# Fitting a minibinder to a strand and a helical patch on a DUF7053 protein

A binding site that combines a β-strand with a neighboring loop and helix poses a mixed chemical problem. The strand's backbone needs precisely placed hydrogen-bond partners, while the oily and positively charged side chains nearby need a complementary surface. The DUF7053 domain-containing protein of Ophiocordyceps australis presents such a site to a 91-residue minibinder.

Target sequence, possibly one domain of the protein: MSLTRHLVFSTSRPLPNSSRPAALSFLHNHLAMIDTNPLVVSRRRIPPPAPDNDAATQWYAITDKLFGGLTTVEYTCSMQDTPTGLRTHCRAPLGVQIAALWTLEGDEALSLREDVDLQCNALLAPFVKRTLLQSHATLVELLAQETRPKE

Starting binder: GEVGTVTLEVDEDSDPDAVEALRRFERAYIEAFDELVDQGLDDAELMLRMQLRGLAILDRPQAQAVARYLVEHGIIAPDSYAGREVARAVQ

None of these binders has been made or assayed; every structure and binding effect is a computed prediction.

At the start, the binder's first strand pairs with the target's, and its helices gather around target L3, L123 and F127. Each mutant is built from, and compared with, the best design so far, called the template. Residues belong to the binder unless marked as the target's.

## M47Y

M47, in helix 2, rests against target F127. With tyrosine here, the predicted verdict is weaker binding, so the template stays.

The mutant cannot be placed reliably on the target, leaving no contacts to interpret. A rigid ring may not fit where flexible methionine does.

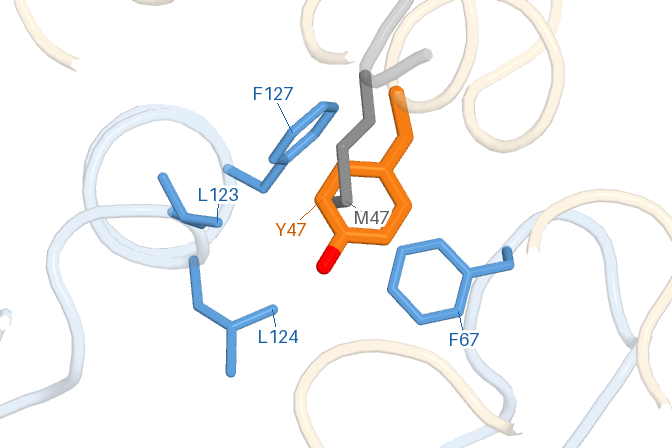
M47Y near target F67, L123, L124 and F127, with the old side chain gray, the new one orange and target residues blue. In every panel, a dashed line is a polar contact in that particular model; the text goes by what most predictions agree on, which may be fewer bonds.

## E9P

E9, in the strand, pairs its backbone with target T4, and both touches and hydrogen-bonds to target H6. Set against the template, E9P comes out about equal in predicted binding and is not kept.

P9 only grazes target S2, T4 and R5, and the backbone pairing of V3 and T5 with target S10 and V8 disappears. Proline lacks an amide hydrogen to donate, which makes it a poor strand partner. The contacts do not explain why the losses cost so little.

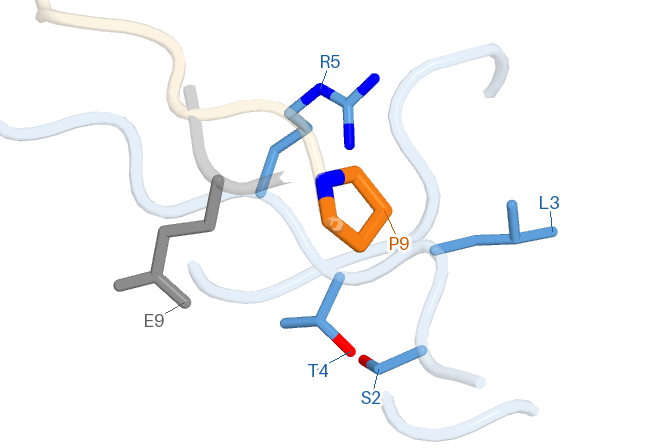
E9P beside target S2, L3, T4 and R5, with the old binder laid onto the new pose.

## L8I

L8, also in the strand, makes only glancing contact with target T4, R5 and H6. The L8I mutant is expected to bind more avidly than the template, and it takes over that role.

I8 packs against target L3, M47 reaches target F67, and H73 hydrogen-bonds to the backbone of target M1. Some packing by E2, Y69 and I75 is lost. Isoleucine branches at its β-carbon, which favors strand geometry and may help seat this segment.

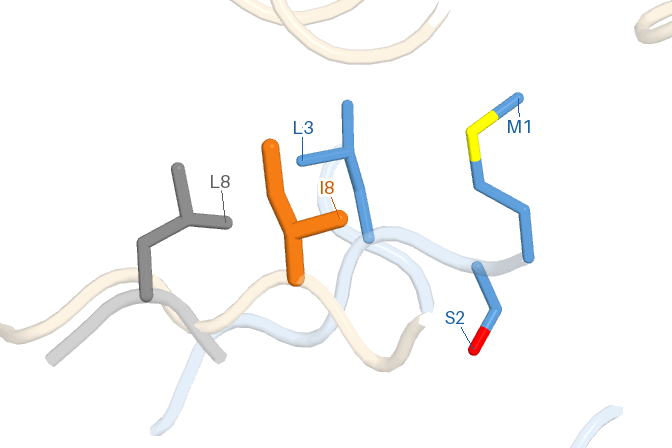
L8I beside target M1, S2 and L3, with the old binder laid onto the new pose.

## D11P

D11 lies in the loop after the strand and just brushes target M1. In the model, the D11P variant engages the target far less strongly than the template does, and it is dropped.

No dependable binding arrangement emerges. Since the aspartate offers so little contact, the likelier problem is that proline restricts the shape of the loop.

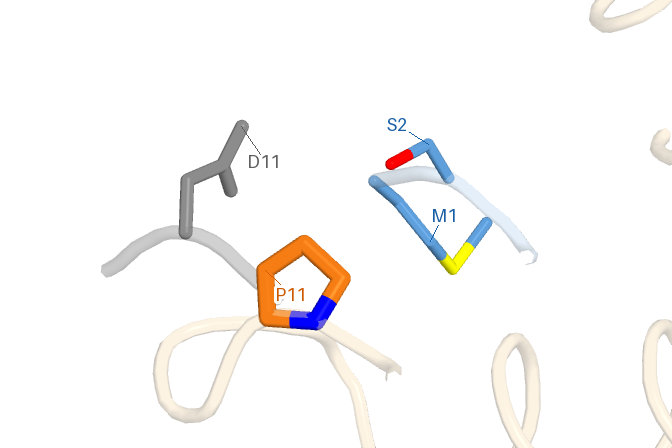
D11P near target M1 and S2, with the mutant laid onto the template's pose.

## G4R

G4, in the strand, scarcely meets target H6 and L7. If G4R were made, binding would be expected to suffer, so glycine stays.

R4 packs against target V8 and pairs with its backbone. Y69 and I75 regain packing, while M47 loses target F67. These contacts do not readily explain the decline, a reminder that added contacts need not mean a better interface.

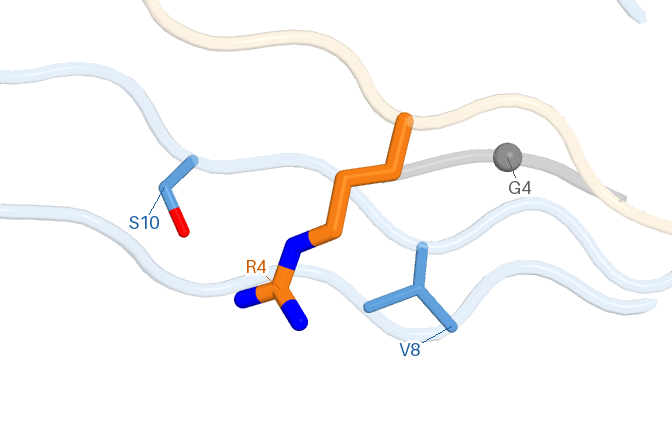
G4R beside target V8 and S10, with the old binder laid onto the new pose.

## E2R

E2, at the start of the strand, lies against target F9 and forms a salt bridge with target K129. The computed verdict on this charge reversal is poorer binding, and the template is unchanged.

R2 merely skims target S12, and I30 loses target P126, although some packing appears elsewhere. The probable cost is trading attraction to a lysine for a like charge.

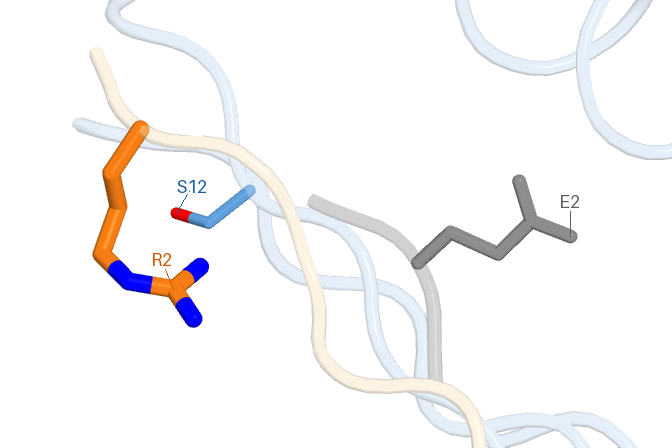
E2R near target S12, with the old binder laid onto the new pose.

## M47L

In the current template, M47 of helix 2 touches both target F67 and F127. Compared with that template, M47L is predicted to bind far worse and is discarded.

As with tyrosine, no trustworthy pose is found. Leucine is hydrophobic and close to methionine in size, so together these mutants suggest a need for an unbranched, flexible chain beside the target's aromatic rings.

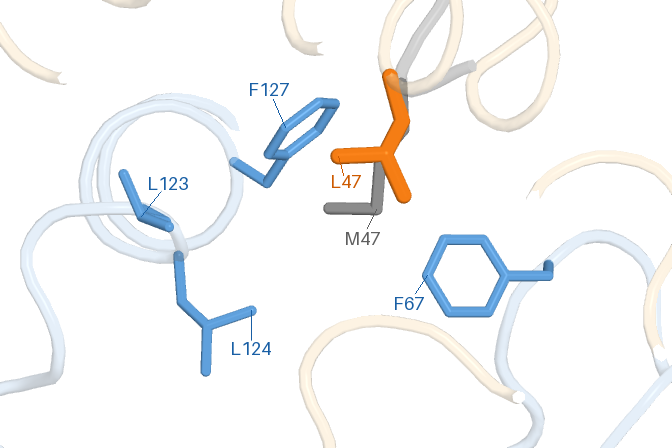
M47L near target F67, L123, L124 and F127.

## F33D

F33, in helix 1, leans on target P126 and F127. By prediction, the F33D mutant should bind more avidly than the template. It becomes the new template, retaining L8I.

D33 gives up that packing and forms a salt bridge with target R130. D43 loses its own bridge to that arginine, and E26 loses contact with target A122. Position 33 may simply be the better place from which to offer the arginine a negative charge.

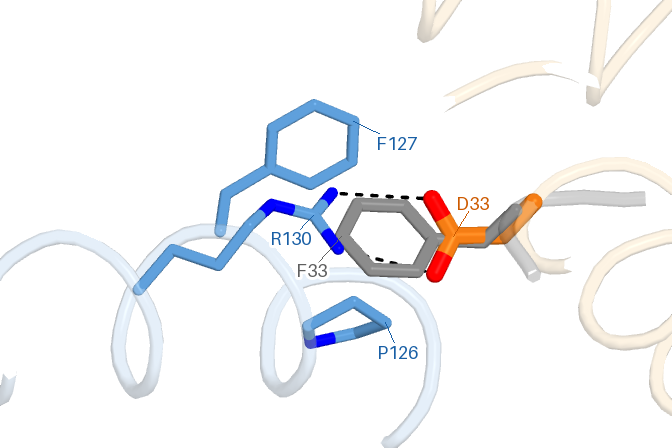
F33D with target P126, F127 and R130.

## E26Y

E26, in helix 1, now sits against target L3 and L123. The E26Y variant is modelled as engaging the target more strongly than the template does, and the mutation joins L8I and F33D.

Y26 keeps both leucine contacts and adds target A122. Elsewhere, I75 gains target N121 and I30 loses target P126. An aromatic ring probably suits this nonpolar patch better than a carboxylate, which is costly to shield from water.

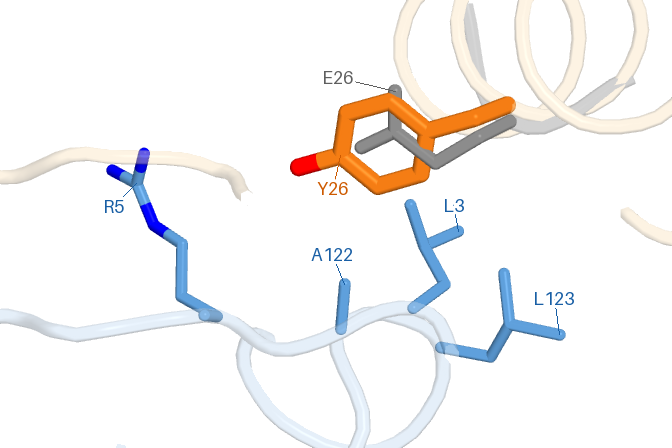
E26Y with target L3, R5, A122 and L123.

## M50R

M50, in helix 2, presses against target F127. If M50R were made, the prediction is that binding would be severely compromised, so methionine stays.

R50 finds no stable partner on the target. L46 also loses target F127, and D33 and V37 let go of target R130, which returns to D43. A charge introduced into this hydrophobic cluster seems to unsettle its neighbors as well.

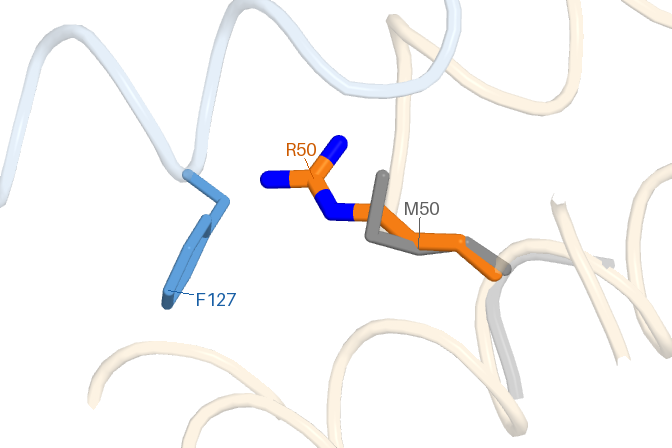
M50R near target F127.

## V3D

V3, in the strand, pairs its backbone with target V8, having shifted from target S10 in the starting design. For V3D, the predicted verdict is roughly steady binding, and the template keeps valine.

D3 makes the same backbone hydrogen bond. That interaction does not use the side chain, which likely explains the tolerance.

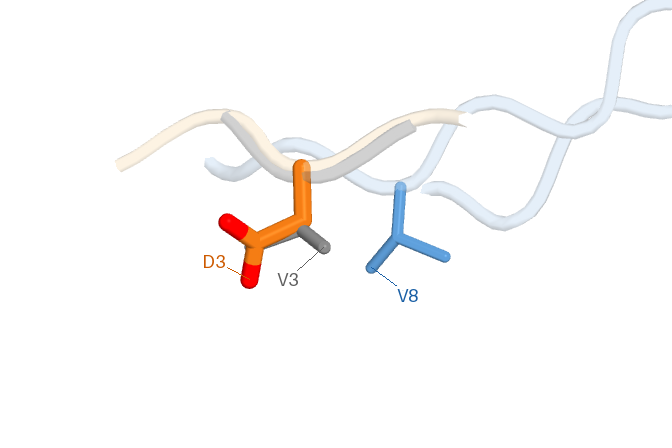
V3D beside target V8.

## Y69F

Y69, in helix 3, touches target M1 and S2 and hydrogen-bonds to target N121 and the backbone of target L3. Relative to the template, Y69F comes out worse in computed binding and is set aside.

F69 packs against target M1, S2 and L3, but without a hydroxyl it loses those hydrogen bonds. Other contacts shift in both directions: M47 and L70 gain target L123, for example, while I75 loses target L124. Packing apparently cannot replace the hydroxyl's link between separate target segments.

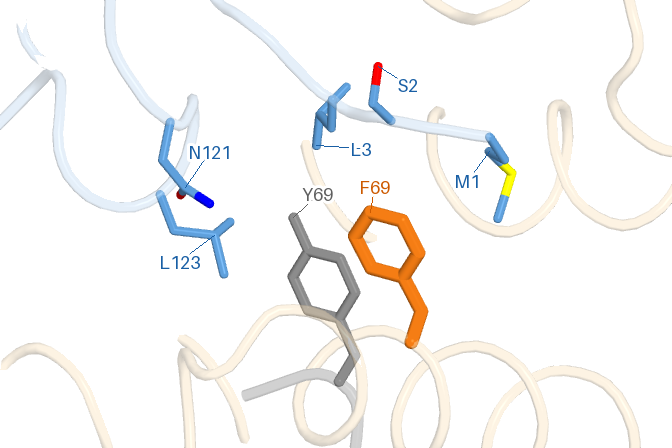
Y69F with target M1, S2, L3, N121 and L123.

## L46F

L46, in helix 2, is another partner of target F127. The L46F mutant is expected to bind far less avidly than the template and is not carried forward.

F46 lies against target P126 and R130 instead. Despite new contacts from Y29, D33 and L41, the D33 salt bridge breaks, V37 loses target R130, and M50 loses target F127. The larger ring probably crowds the arginine and distorts the cluster.

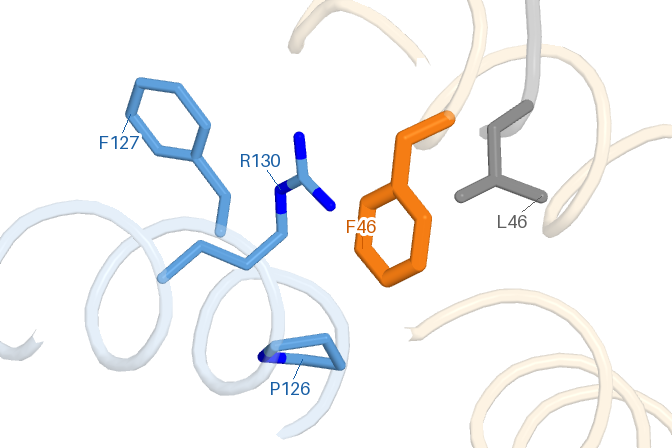
L46F with target P126, F127 and R130.

## D33V

D33, in helix 1, holds the salt bridge to target R130. The D33V variant is predicted to engage the target less strongly than the template does, so aspartate remains.

V33 makes no consistent target contact, and D43 takes the bridge back. Both phenylalanine and valine thus fare worse than aspartate, supporting the inference that charge is what helps here.

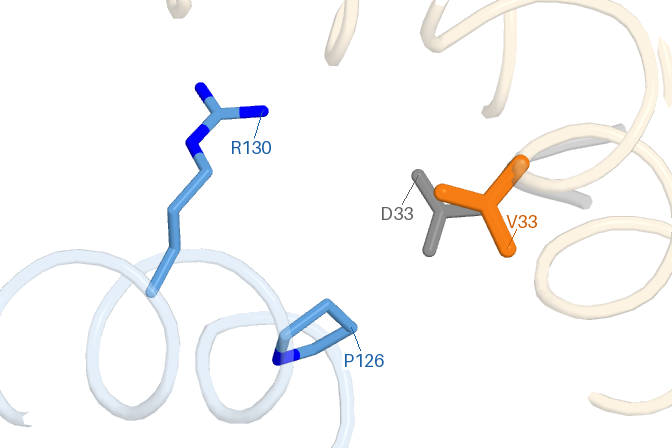
D33V near target P126 and R130.

## D43P

D43, early in helix 2, packs against target F127. Were D43P made, binding would be expected to weaken, and the template stands.

P43 still touches target F127, so the contacts do not explain the result. Proline may alter the start of the helix, or the lost negative charge near target R130 may matter.

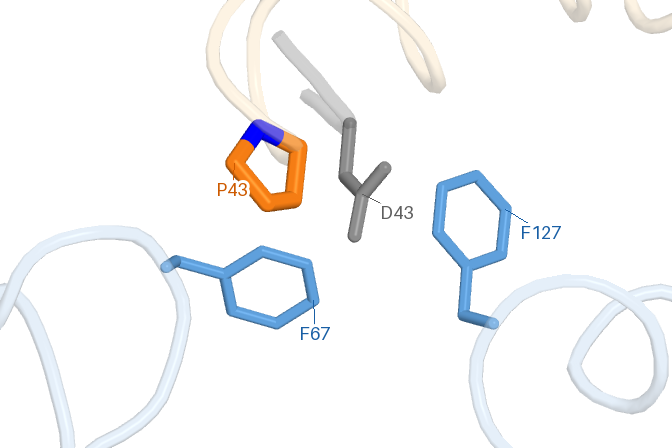
D43P near target F67 and F127.

## The final design and what this target favors

The best design carries L8I, E26Y and F33D. It has a confidently modelled interface and is predicted to bind far better than the starting binder.

Final binder: GEVGTVTIEVDEDSDPDAVEALRRFYRAYIEADDELVDQGLDDAELMLRMQLRGLAILDRPQAQAVARYLVEHGIIAPDSYAGREVARAVQ

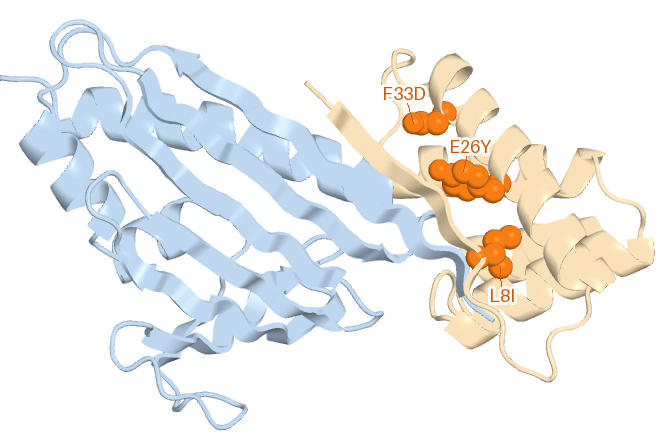
The whole final complex, with the target pale blue, the binder pale orange and the side chains changed by L8I, E26Y and F33D as orange spheres.

The predictions favor a binder strand that pairs through V3, T5, T7 and E9 with the backbone of target V8, H6, T4 and S2. Aspartate is tolerated at position 3, and isoleucine is preferred to leucine at position 8. Arginine at position 4 and proline at loop position 11 are disfavored, although proline at position 9 is about neutral in the starting design.

Around target M1, L3 and L123, the favored surface is largely nonpolar, built from V19, L22, F25, Y26 and Y29. Position 26 does better with tyrosine than glutamate, and position 69 benefits from tyrosine's hydroxyl. Target F127 is best served by L46, M47 and M50, with D43 alongside. The predictions argue against a bulky ring at 46, a branched or aromatic replacement at 47, a positive charge at 50 and proline at 43.

Finally, the models favor acidic side chains facing the target's positive charges: E2 for target R5 and K129, and D33 for target R130. Reversing the charge at position 2 or making position 33 hydrophobic is predicted to weaken binding.